# Fitting a minibinder around a loop phenylalanine

A phenylalanine in a loop is the landmark of this site on a peptidase C39 family protein from Tenacibaculum. An 81-residue helical minibinder meets it with its first two helices. All structures and binding effects described here come from computation, and none has been measured.

Target sequence: MDSLRKHRENEESKEFAETQSITFIPQPFNSMLCGQACLAMIMGKTINEICKDLGKDWSTCIQSDIMPFLNRNGYKTRLIKGVDIDFDEVPNSSIIRIAYPNEKAHFIIKSETKYIDPDYGIIQEVKANRKITHYLTYAKKTQ

Starting binder: NKLTFDETLTILMNEFRARALAAGETELFIEVYDIAKAFLRNGDTDMARLYRPLEAIAAKYPGSEAMDIFLAKVREAVRNQ

The predicted pose of the binder on its target:
């Protein structure tokens, strides 16, 4: 067994952040802070701290707000945009943007094969009439 | 100053979520949440009209302390509107 190959594989595995344990942080009822709540849960901060650091206490955009914020805070991210994305296709450690007719888009987290919704809490499945428009994988960079 | 319908509902829903989820009553919470969101979406500010479907949901989940407290607070809000 090549010990140098085993060592490099271990370092590459460390570059993928460990699956984070997420503590649920609800957004205030009927707020526009679902993106900030997702960031708060990922980063272990309060929603107010995220709003302050982001400079935004209103609805966020996954590409122009959420992704750059994670990137500048030590996360490696990848944004996937598309149609007909199945929830099962989304990897763990992702922020998911969902939309459905007559309502604004909403953000949830997929973690440990469950969904964490800033409105509903930890759920096993999302309502069938909601469609994924984007998902953003995130992984904390190791030092 | 007296709280608006939206402000009152927000306070009650935040408190209810905390109690219901701590008790593992996710299905109950989802049903109540969906009713509350429908009222806000439709601009319906009548607490008495809100109480009726909540009472029907409560009948499906007998013994929920979270729901009992929530309904009592909604009844108080009806009396104060």
């Amino acid at each position: 067994m090549d010990s140098l190959r085993k060592h490099r594989e271990n370092e590459e595995s460390k570059e993928f952040a460990e699956t984070q344990s997420i503590t649920f942080i609800p957004q205030p009822f009927n707020s526009m802070l679902c993106g900030q709540a997702c960031l708060a849960m990922i980063m272990g901060k309060t929603i107010n701290e995220i709003c302050k650091d982001l400079g935004k206490d209103w609805s966020t955009c996954i590409q122009s707000d959420i992704m750059p914020f994670l990137n500048r805070n030590g996360y490696k991210t990848r944004l996937i945009k598309g149609v007909d994305i199945d929830f099962d296709e989304v990897p763990n450690s992702s922020i998911i943007r969902i939309a459905y007719p007559n309502e604004k888009a909403h953000f949830i987290i997929k973690s440990e094969t469950k969904y964490i919704d800033p409105d509903y809490g930890i759920i096993q499945e999302v309502k069938a009439n909601r469609k994924i428009t984007h998902y953003l994988t995130y992984a904390k960079k190791t030092q | 100053n007296k709280l608006t319908f939206d402000e009152t509902l927000t306070i009650l829903m935040n408190e209810f979520r905390a109690r219901a989820l701590a008790a593992g009553e996710t299905e109950l919470f989802i049903e109540v949440y969906d009713i509350a969101k429908a009222f806000l979406r439709n601009g319906d500010t009548d607490m008495a009209r809100l109480y009726r479907p909540l009472e029907a949901i409560a009948a499906k989940y007998p013994g929920s302390e979270a729901m009992d407290i929530f309904l009592a607070k909604v009844r108080e809000a009806v009396r104060n509107q």

That phenylalanine is the target's Phe29, and its Asp119 and Tyr120 form a neighbouring patch. The binder starts with a Phe29 of its own, so watch which chain is meant. Each mutant is built on, and compared with, the best design so far, called the baseline.

## Leu9Ile

The binder's Leu9, in helix 1, rests against target Phe29. Does Leu9Ile improve recognition of the target?

No, predicted recognition is about the same, and Leu9 stays. Isoleucine touches the same ring, so a differently branched aliphatic side chain of equal size seems to serve as well.

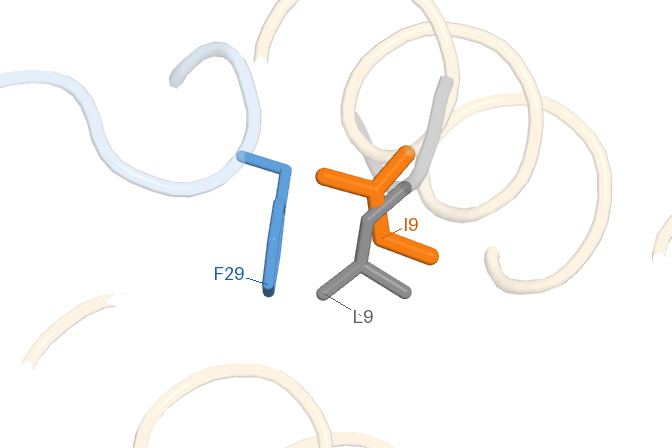
Leu9Ile beside target Phe29, with the old side chain gray, the new one orange and target residues blue, as in all close-ups. In every panel, a dashed line is a polar contact in that particular model; the text counts only contacts that most of the models share.

## Asn14Asp

Asn14, in binder helix 1, hydrogen-bonds to the backbone of target Phe29. What does Asn14Asp do to binding?

Predicted binding becomes stronger, and Asp14 enters the baseline. The backbone bond persists. A charged carboxylate may accept it more strongly than a neutral amide does.

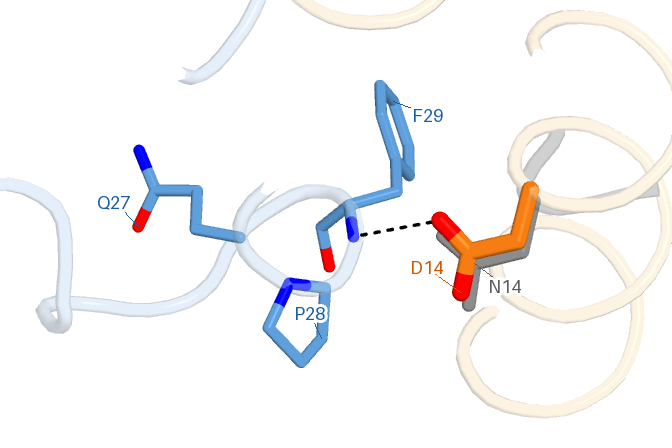
Asn14Asp with target Gln27, Pro28 and Phe29.

## Leu9Phe

Leu9Phe puts a ring where the binder's leucine meets target Phe29. Is that beneficial, detrimental or neutral?

It is predicted to be detrimental and is dropped. The new ring still touches target Phe29, and binder Lys37 gains a salt bridge to target Asp119, so the contacts do not explain the loss. A broad, rigid ring may fit less comfortably here.

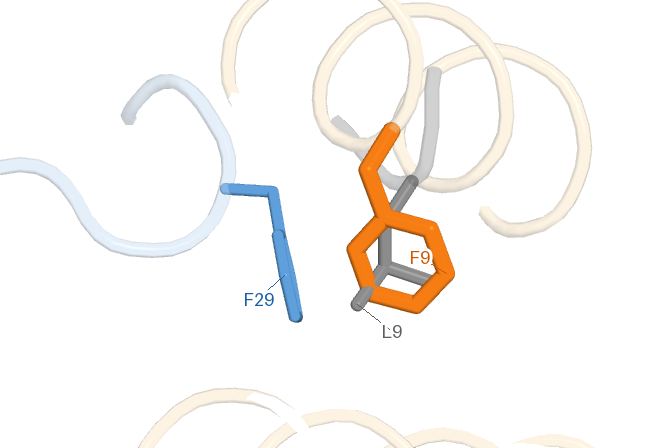
Leu9Phe with target Phe29.

## Val78Ala

The binder's Val78, in helix 4, has no lasting contact with the target. Where does Val78Ala land relative to the baseline?

On par in the prediction, so valine remains. Alanine makes no steady contact either, and trimming a side chain away from the interface apparently matters little.

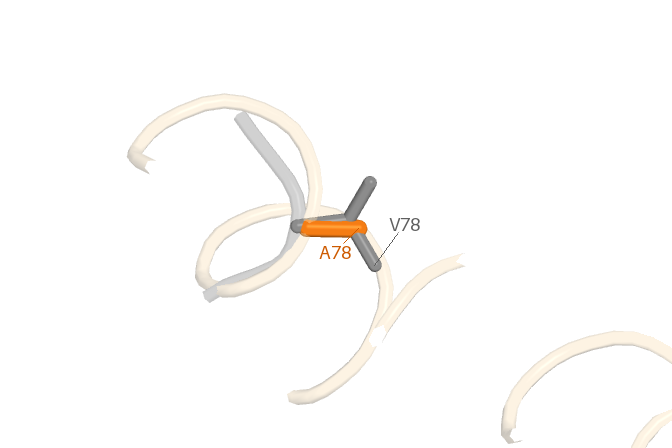
Val78Ala, with no target residue near enough to draw.

## Leu9His

Leu9His offers target Phe29 a polar ring in place of the binder's leucine. Does recognition improve?

No, predicted recognition worsens, and leucine is kept. Histidine maintains the contact and binder Lys37 pairs with target Asp119, but binder Ile30 loses touch with target Tyr120. Both rings fare worse than leucine while isoleucine matches it, suggesting that this position prefers an aliphatic shape.

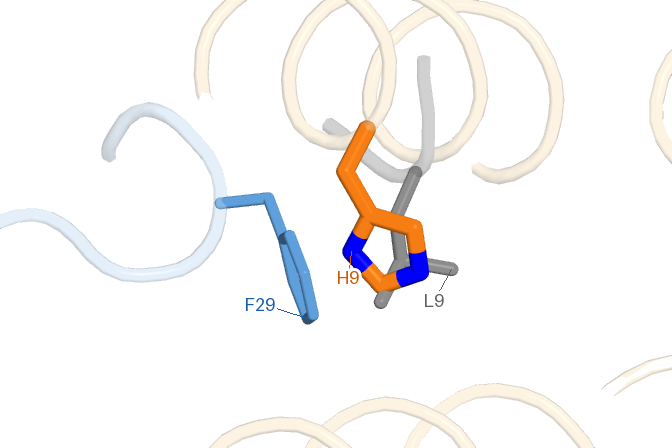
Leu9His with target Phe29.

## Phe29Tyr + Ala56Glu + Arg79Lys

The binder's own Phe29, in helix 2, leans on target Tyr120, while its Ala56 and Arg79, in helices 3 and 4, have no steady target partners. What is the consequence of changing all three?

Predicted binding becomes much weaker, and the mutant is set aside. Tyr29 trades the packing for a hydrogen bond to the backbone of target Asp119, while Glu56 and Lys79 remain off the interface. That trade may be a poor one, but no single change can be blamed.

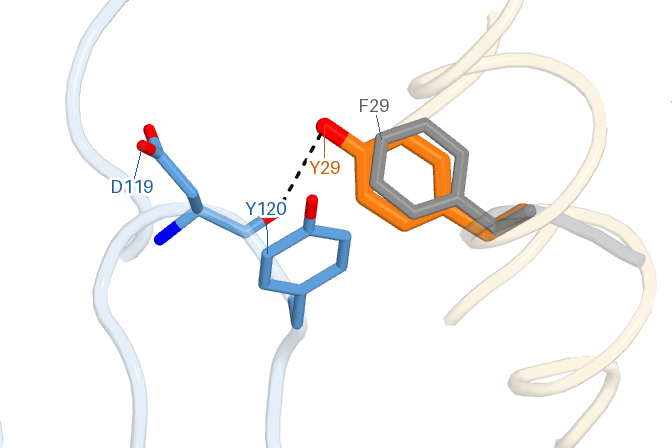
Phe29Tyr in the binder, with target Asp119 and Tyr120.

## Tyr33Phe

Tyr33, in binder helix 2, touches target Phe29, Asp119 and Tyr120 and hydrogen-bonds to Asp119. Would you call removing its hydroxyl beneficial, detrimental or neutral?

Strongly beneficial, by prediction, and Phe33 joins the baseline. The hydrogen bond goes, but the ring keeps its packing partners, and binder Asp14 now touches target Pro28. Burying a hydroxyl means stripping away its water, and here that may cost more than the bond repays.

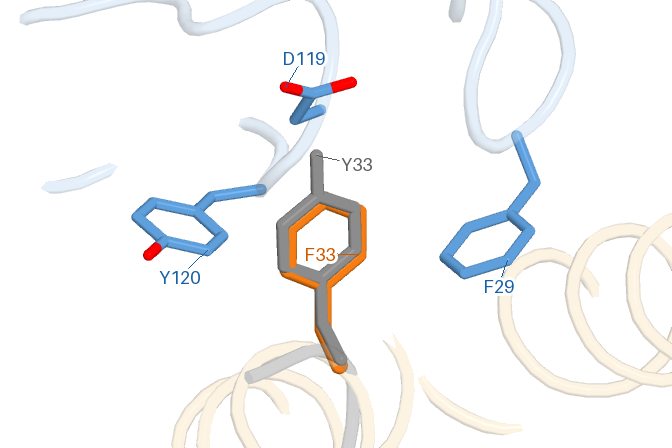
Tyr33Phe with target Phe29, Asp119 and Tyr120.

## Leu21Phe

Leu21, in binder helix 1, lies against target Phe24. Where does Leu21Phe fall relative to the baseline?

Below it in predicted binding, so Leu21 stays. The ring reaches target Gly121 as well as Phe24, but binder Arg17 loses contact with target Phe24, and binder Phe29 with target Tyr120. The bulkier side chain seems to gain its reach by unsettling its neighbours.

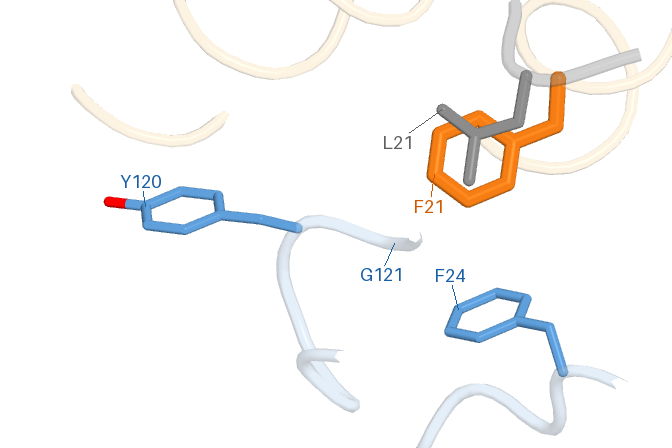
Leu21Phe with target Phe24, Tyr120 and Gly121.

## Phe29Met + Asp34Arg + Arg41Pro

In binder helix 2, Phe29 touches target Tyr120, Asp34 hydrogen-bonds to Tyr120 and pairs with target Lys127, and Arg41 pairs with target Glu103. Does replacing all three improve recognition?

No, predicted recognition is far worse, and none is kept. Met29 still touches Tyr120, but Arg34 brings a positive charge close to Lys127, and Pro41 has no steady partner. Binder Lys37 exchanges its bond to target Asn30 for a salt bridge to Asp119. Charge repulsion and a proline's strain on the helix are both plausible causes, which this mutant cannot separate.

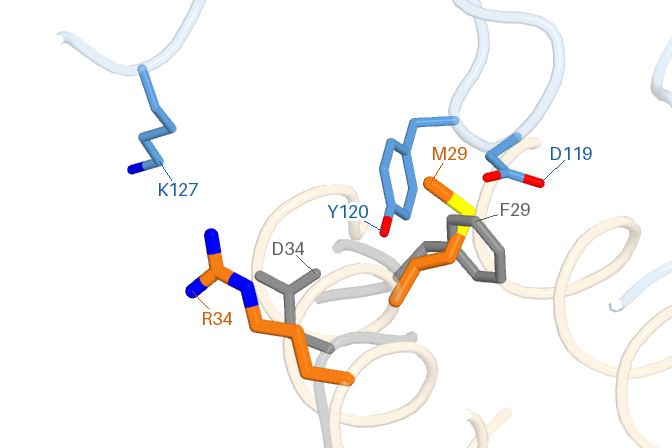
Asp34Arg and Phe29Met with target Asp119, Tyr120 and Lys127.

## Leu40Val

Leu40, in binder helix 2, touches target Phe29 and Asn30. How does Leu40Val affect binding?

Predicted binding is essentially unchanged, and the baseline stands. Valine keeps the Phe29 contact but no longer reaches Asn30. Binder Thr10 and Lys37 also slip off that ring, while binder Arg41 settles against target Glu103. A smaller hydrophobic side chain appears sufficient.

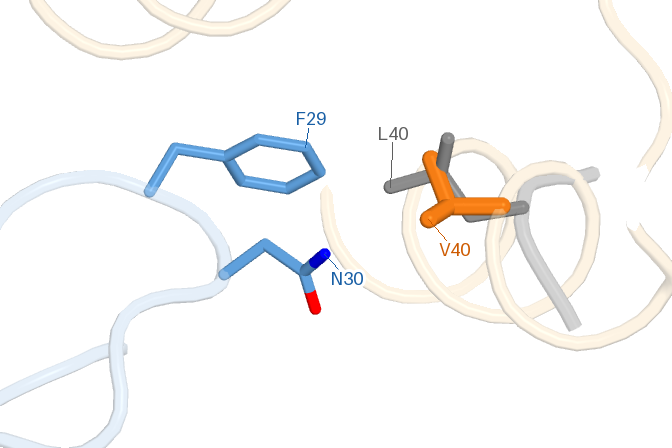
Leu40Val with target Phe29 and Asn30.

## Phe29Val + Leu40Val + Ala56Glu

The binder's Phe29 rests on target Tyr120, its Leu40 meets target Phe29 and Asn30, and its Ala56 is off the interface. Are these changes together beneficial, detrimental or neutral?

They are predicted to be beneficial, and all three enter the baseline. Val29 still touches Tyr120, Val40 keeps target Phe29, and Glu56 has no steady partner. Binder Lys37 leaves target Asn30 to bond with Asp119 and Tyr120, while binder Thr10 and Arg17 lose their respective contacts with target Phe29 and Phe24.

Since Leu40Val alone is neutral, a compact residue at 29 may be helping helix 2 settle. Phe29Val is not tested alone, however, so the credit belongs to the combination.

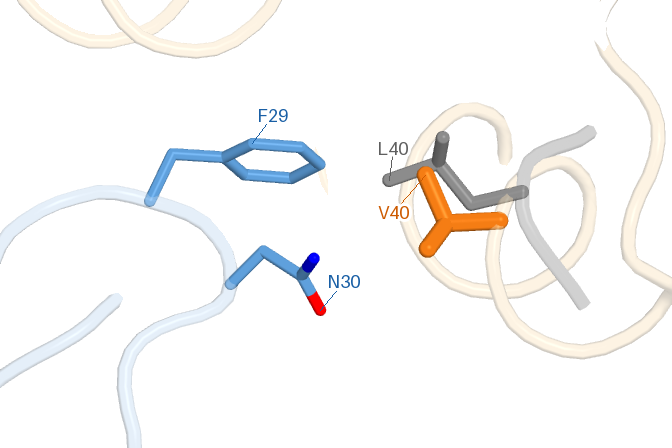
Leu40Val with target Phe29 and Asn30.

## Thr26Met

Thr26, in binder helix 2, only grazes target Tyr120, Ile122 and Ile123. Where does Thr26Met land against the baseline?

Below it in the prediction, so threonine remains. Methionine packs against target Gly121, Ile122 and Ile123, but binder Phe33 loses contact with target Asp119, Asp34 its bond to target Tyr120, and Arg41 its packing against target Glu103. Extra bulk at this end may shift the rest of the helix.

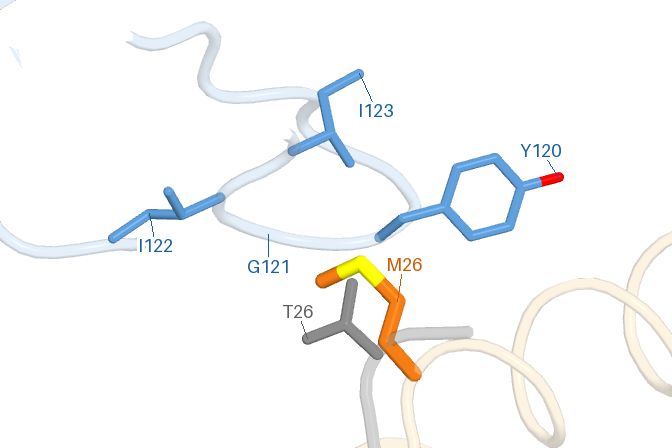
Thr26Met with target Tyr120, Gly121, Ile122 and Ile123.

## Val29Leu

The binder's Val29 sits against target Tyr120. Does the longer side chain of Val29Leu improve recognition?

No, predicted recognition worsens, and Val29 stays. Leucine touches Tyr120 too, but binder Phe33 parts from target Asp119 and binder Asp34 loses its bond to Tyr120. This supports the idea that a compact residue lets helix 2 sit better.

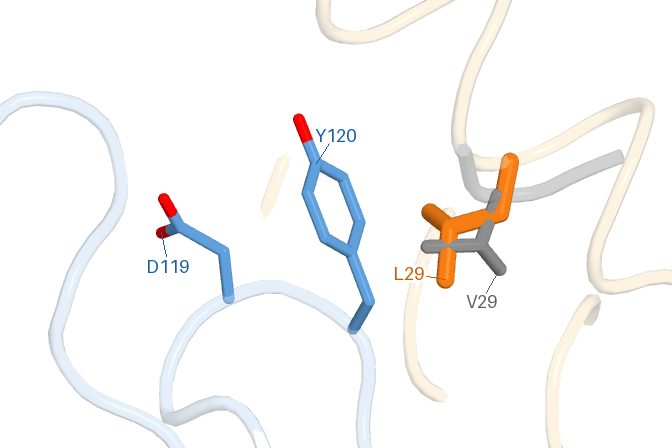
Val29Leu with target Asp119 and Tyr120.

## Met13Leu + Lys37Arg + Val40Thr

The binder's Met13 and Val40 both touch target Phe29, and its Lys37 bonds with target Asp119 and Tyr120. What do these three conservative changes do to binding?

Predicted binding becomes much weaker, and all are discarded. Leu13 keeps its contact, and Arg37 keeps the lysine's bonds while also touching target Phe29. Thr40 leaves that ring and merely brushes target Asn30. Again, binder Phe33 loses target Asp119 and binder Asp34 its bond to Tyr120. Polar threonine may suit the ring poorly, or arginine may crowd helix 2, but neither is tested alone.

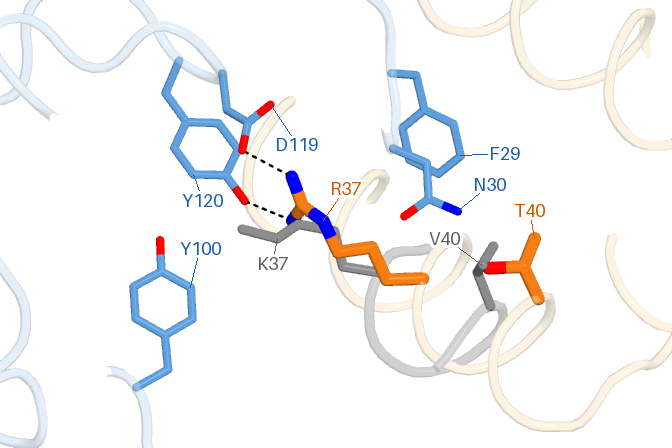
Lys37Arg and Val40Thr with target Phe29, Asn30, Asp119 and Tyr120.

## Arg17Leu

Arg17, in binder helix 1, lies against target Pro26 and hydrogen-bonds to the backbones of target Gln27 and Asp119. Is Arg17Leu beneficial, detrimental or neutral?

It is predicted to be severely detrimental, and Arg17 stays. The mutant has no reliably predicted placement on the target, so its contacts cannot be read. Leucine's side chain cannot hydrogen-bond, which suggests that arginine anchors the binder by bridging two stretches of target backbone.

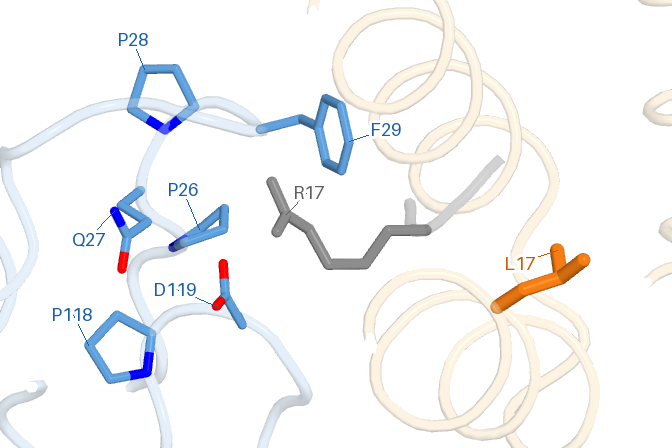
Arg17Leu laid onto the baseline's pose, with target Pro26, Gln27, Pro28, Phe29, Pro118 and Asp119.

## Arg41Asn

The binder's Arg41, in helix 2, packs against target Glu103 and forms a salt bridge with it. Where does Arg41Asn land relative to the baseline?

On par in the prediction, and arginine is retained. Asparagine makes no steady target contact, so the bridge seems dispensable, perhaps because water competes well for these charges.

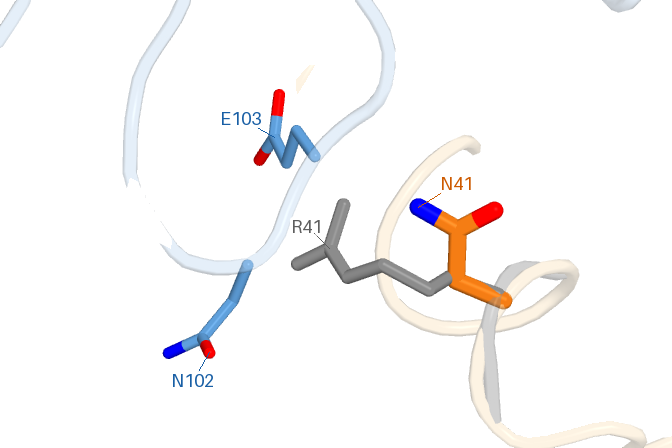
Arg41Asn with target Asn102 and Glu103.

## Leu21Met

Leu21Met puts a flexible chain where the binder's leucine meets target Phe24. Does recognition improve?

No, predicted recognition worsens, and leucine stays. Methionine still touches Phe24, but binder Phe33 and Arg41 lose their packing against target Asp119 and Glu103, respectively. As phenylalanine also falls short, leucine's particular shape seems to matter more than hydrophobicity alone.

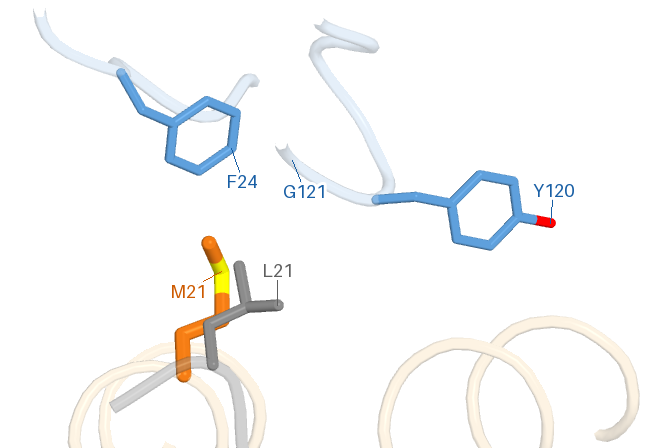
Leu21Met with target Phe24, Tyr120 and Gly121.

## What this target wants from a binder

The best design carries Asn14Asp + Phe29Val + Tyr33Phe + Leu40Val + Ala56Glu. Its predicted binding is far better than that of the starting binder, and its interface is modelled with confidence.

Final binder: NKLTFDETLTILMDEFRARALAAGETELVIEVFDIAKAFVRNGDTDMARLYRPLEEIAAKYPGSEAMDIFLAKVREAVRNQ

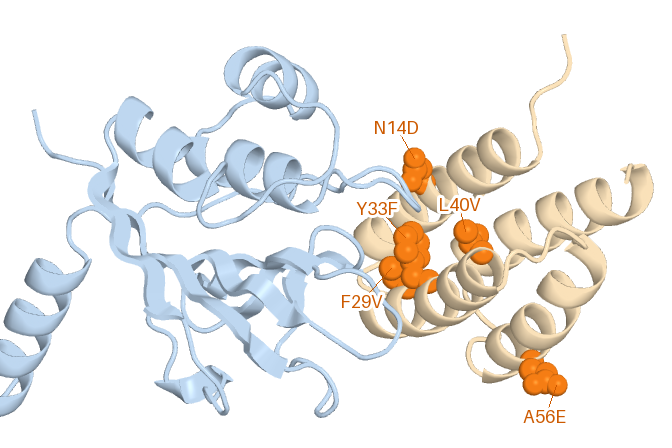
The final complex, with the target pale blue, the binder pale orange and side chains that differ from the start as orange spheres.

The predictions favor a nonpolar surround for target Phe29, supplied by the binder's Leu9, Met13, Phe33, Ala36 and Val40. Position 9 does best with leucine or isoleucine, position 40 accepts leucine or valine, and position 33 strongly prefers phenylalanine to tyrosine. Against target Phe24 they favor binder Leu21, and against target Tyr120 a compact Val29 beside Ile30.

Among the binder's polar residues, they favor Arg17 and Asp14, both bonded to target backbone. Asp34 and Lys37 complement target Lys127 and Asp119, though neither is changed alone, while the salt bridge from Arg41 appears optional.

The predictions argue against rings at binder position 9, phenylalanine or methionine at 21, extra length at 26 or 29, and above all the loss of Arg17. A positive charge at 34 and proline at 41 are suspect, but appear only in combination. Judge an added contact by what it disturbs elsewhere, especially where helix 2 meets target Asp119 and Tyr120.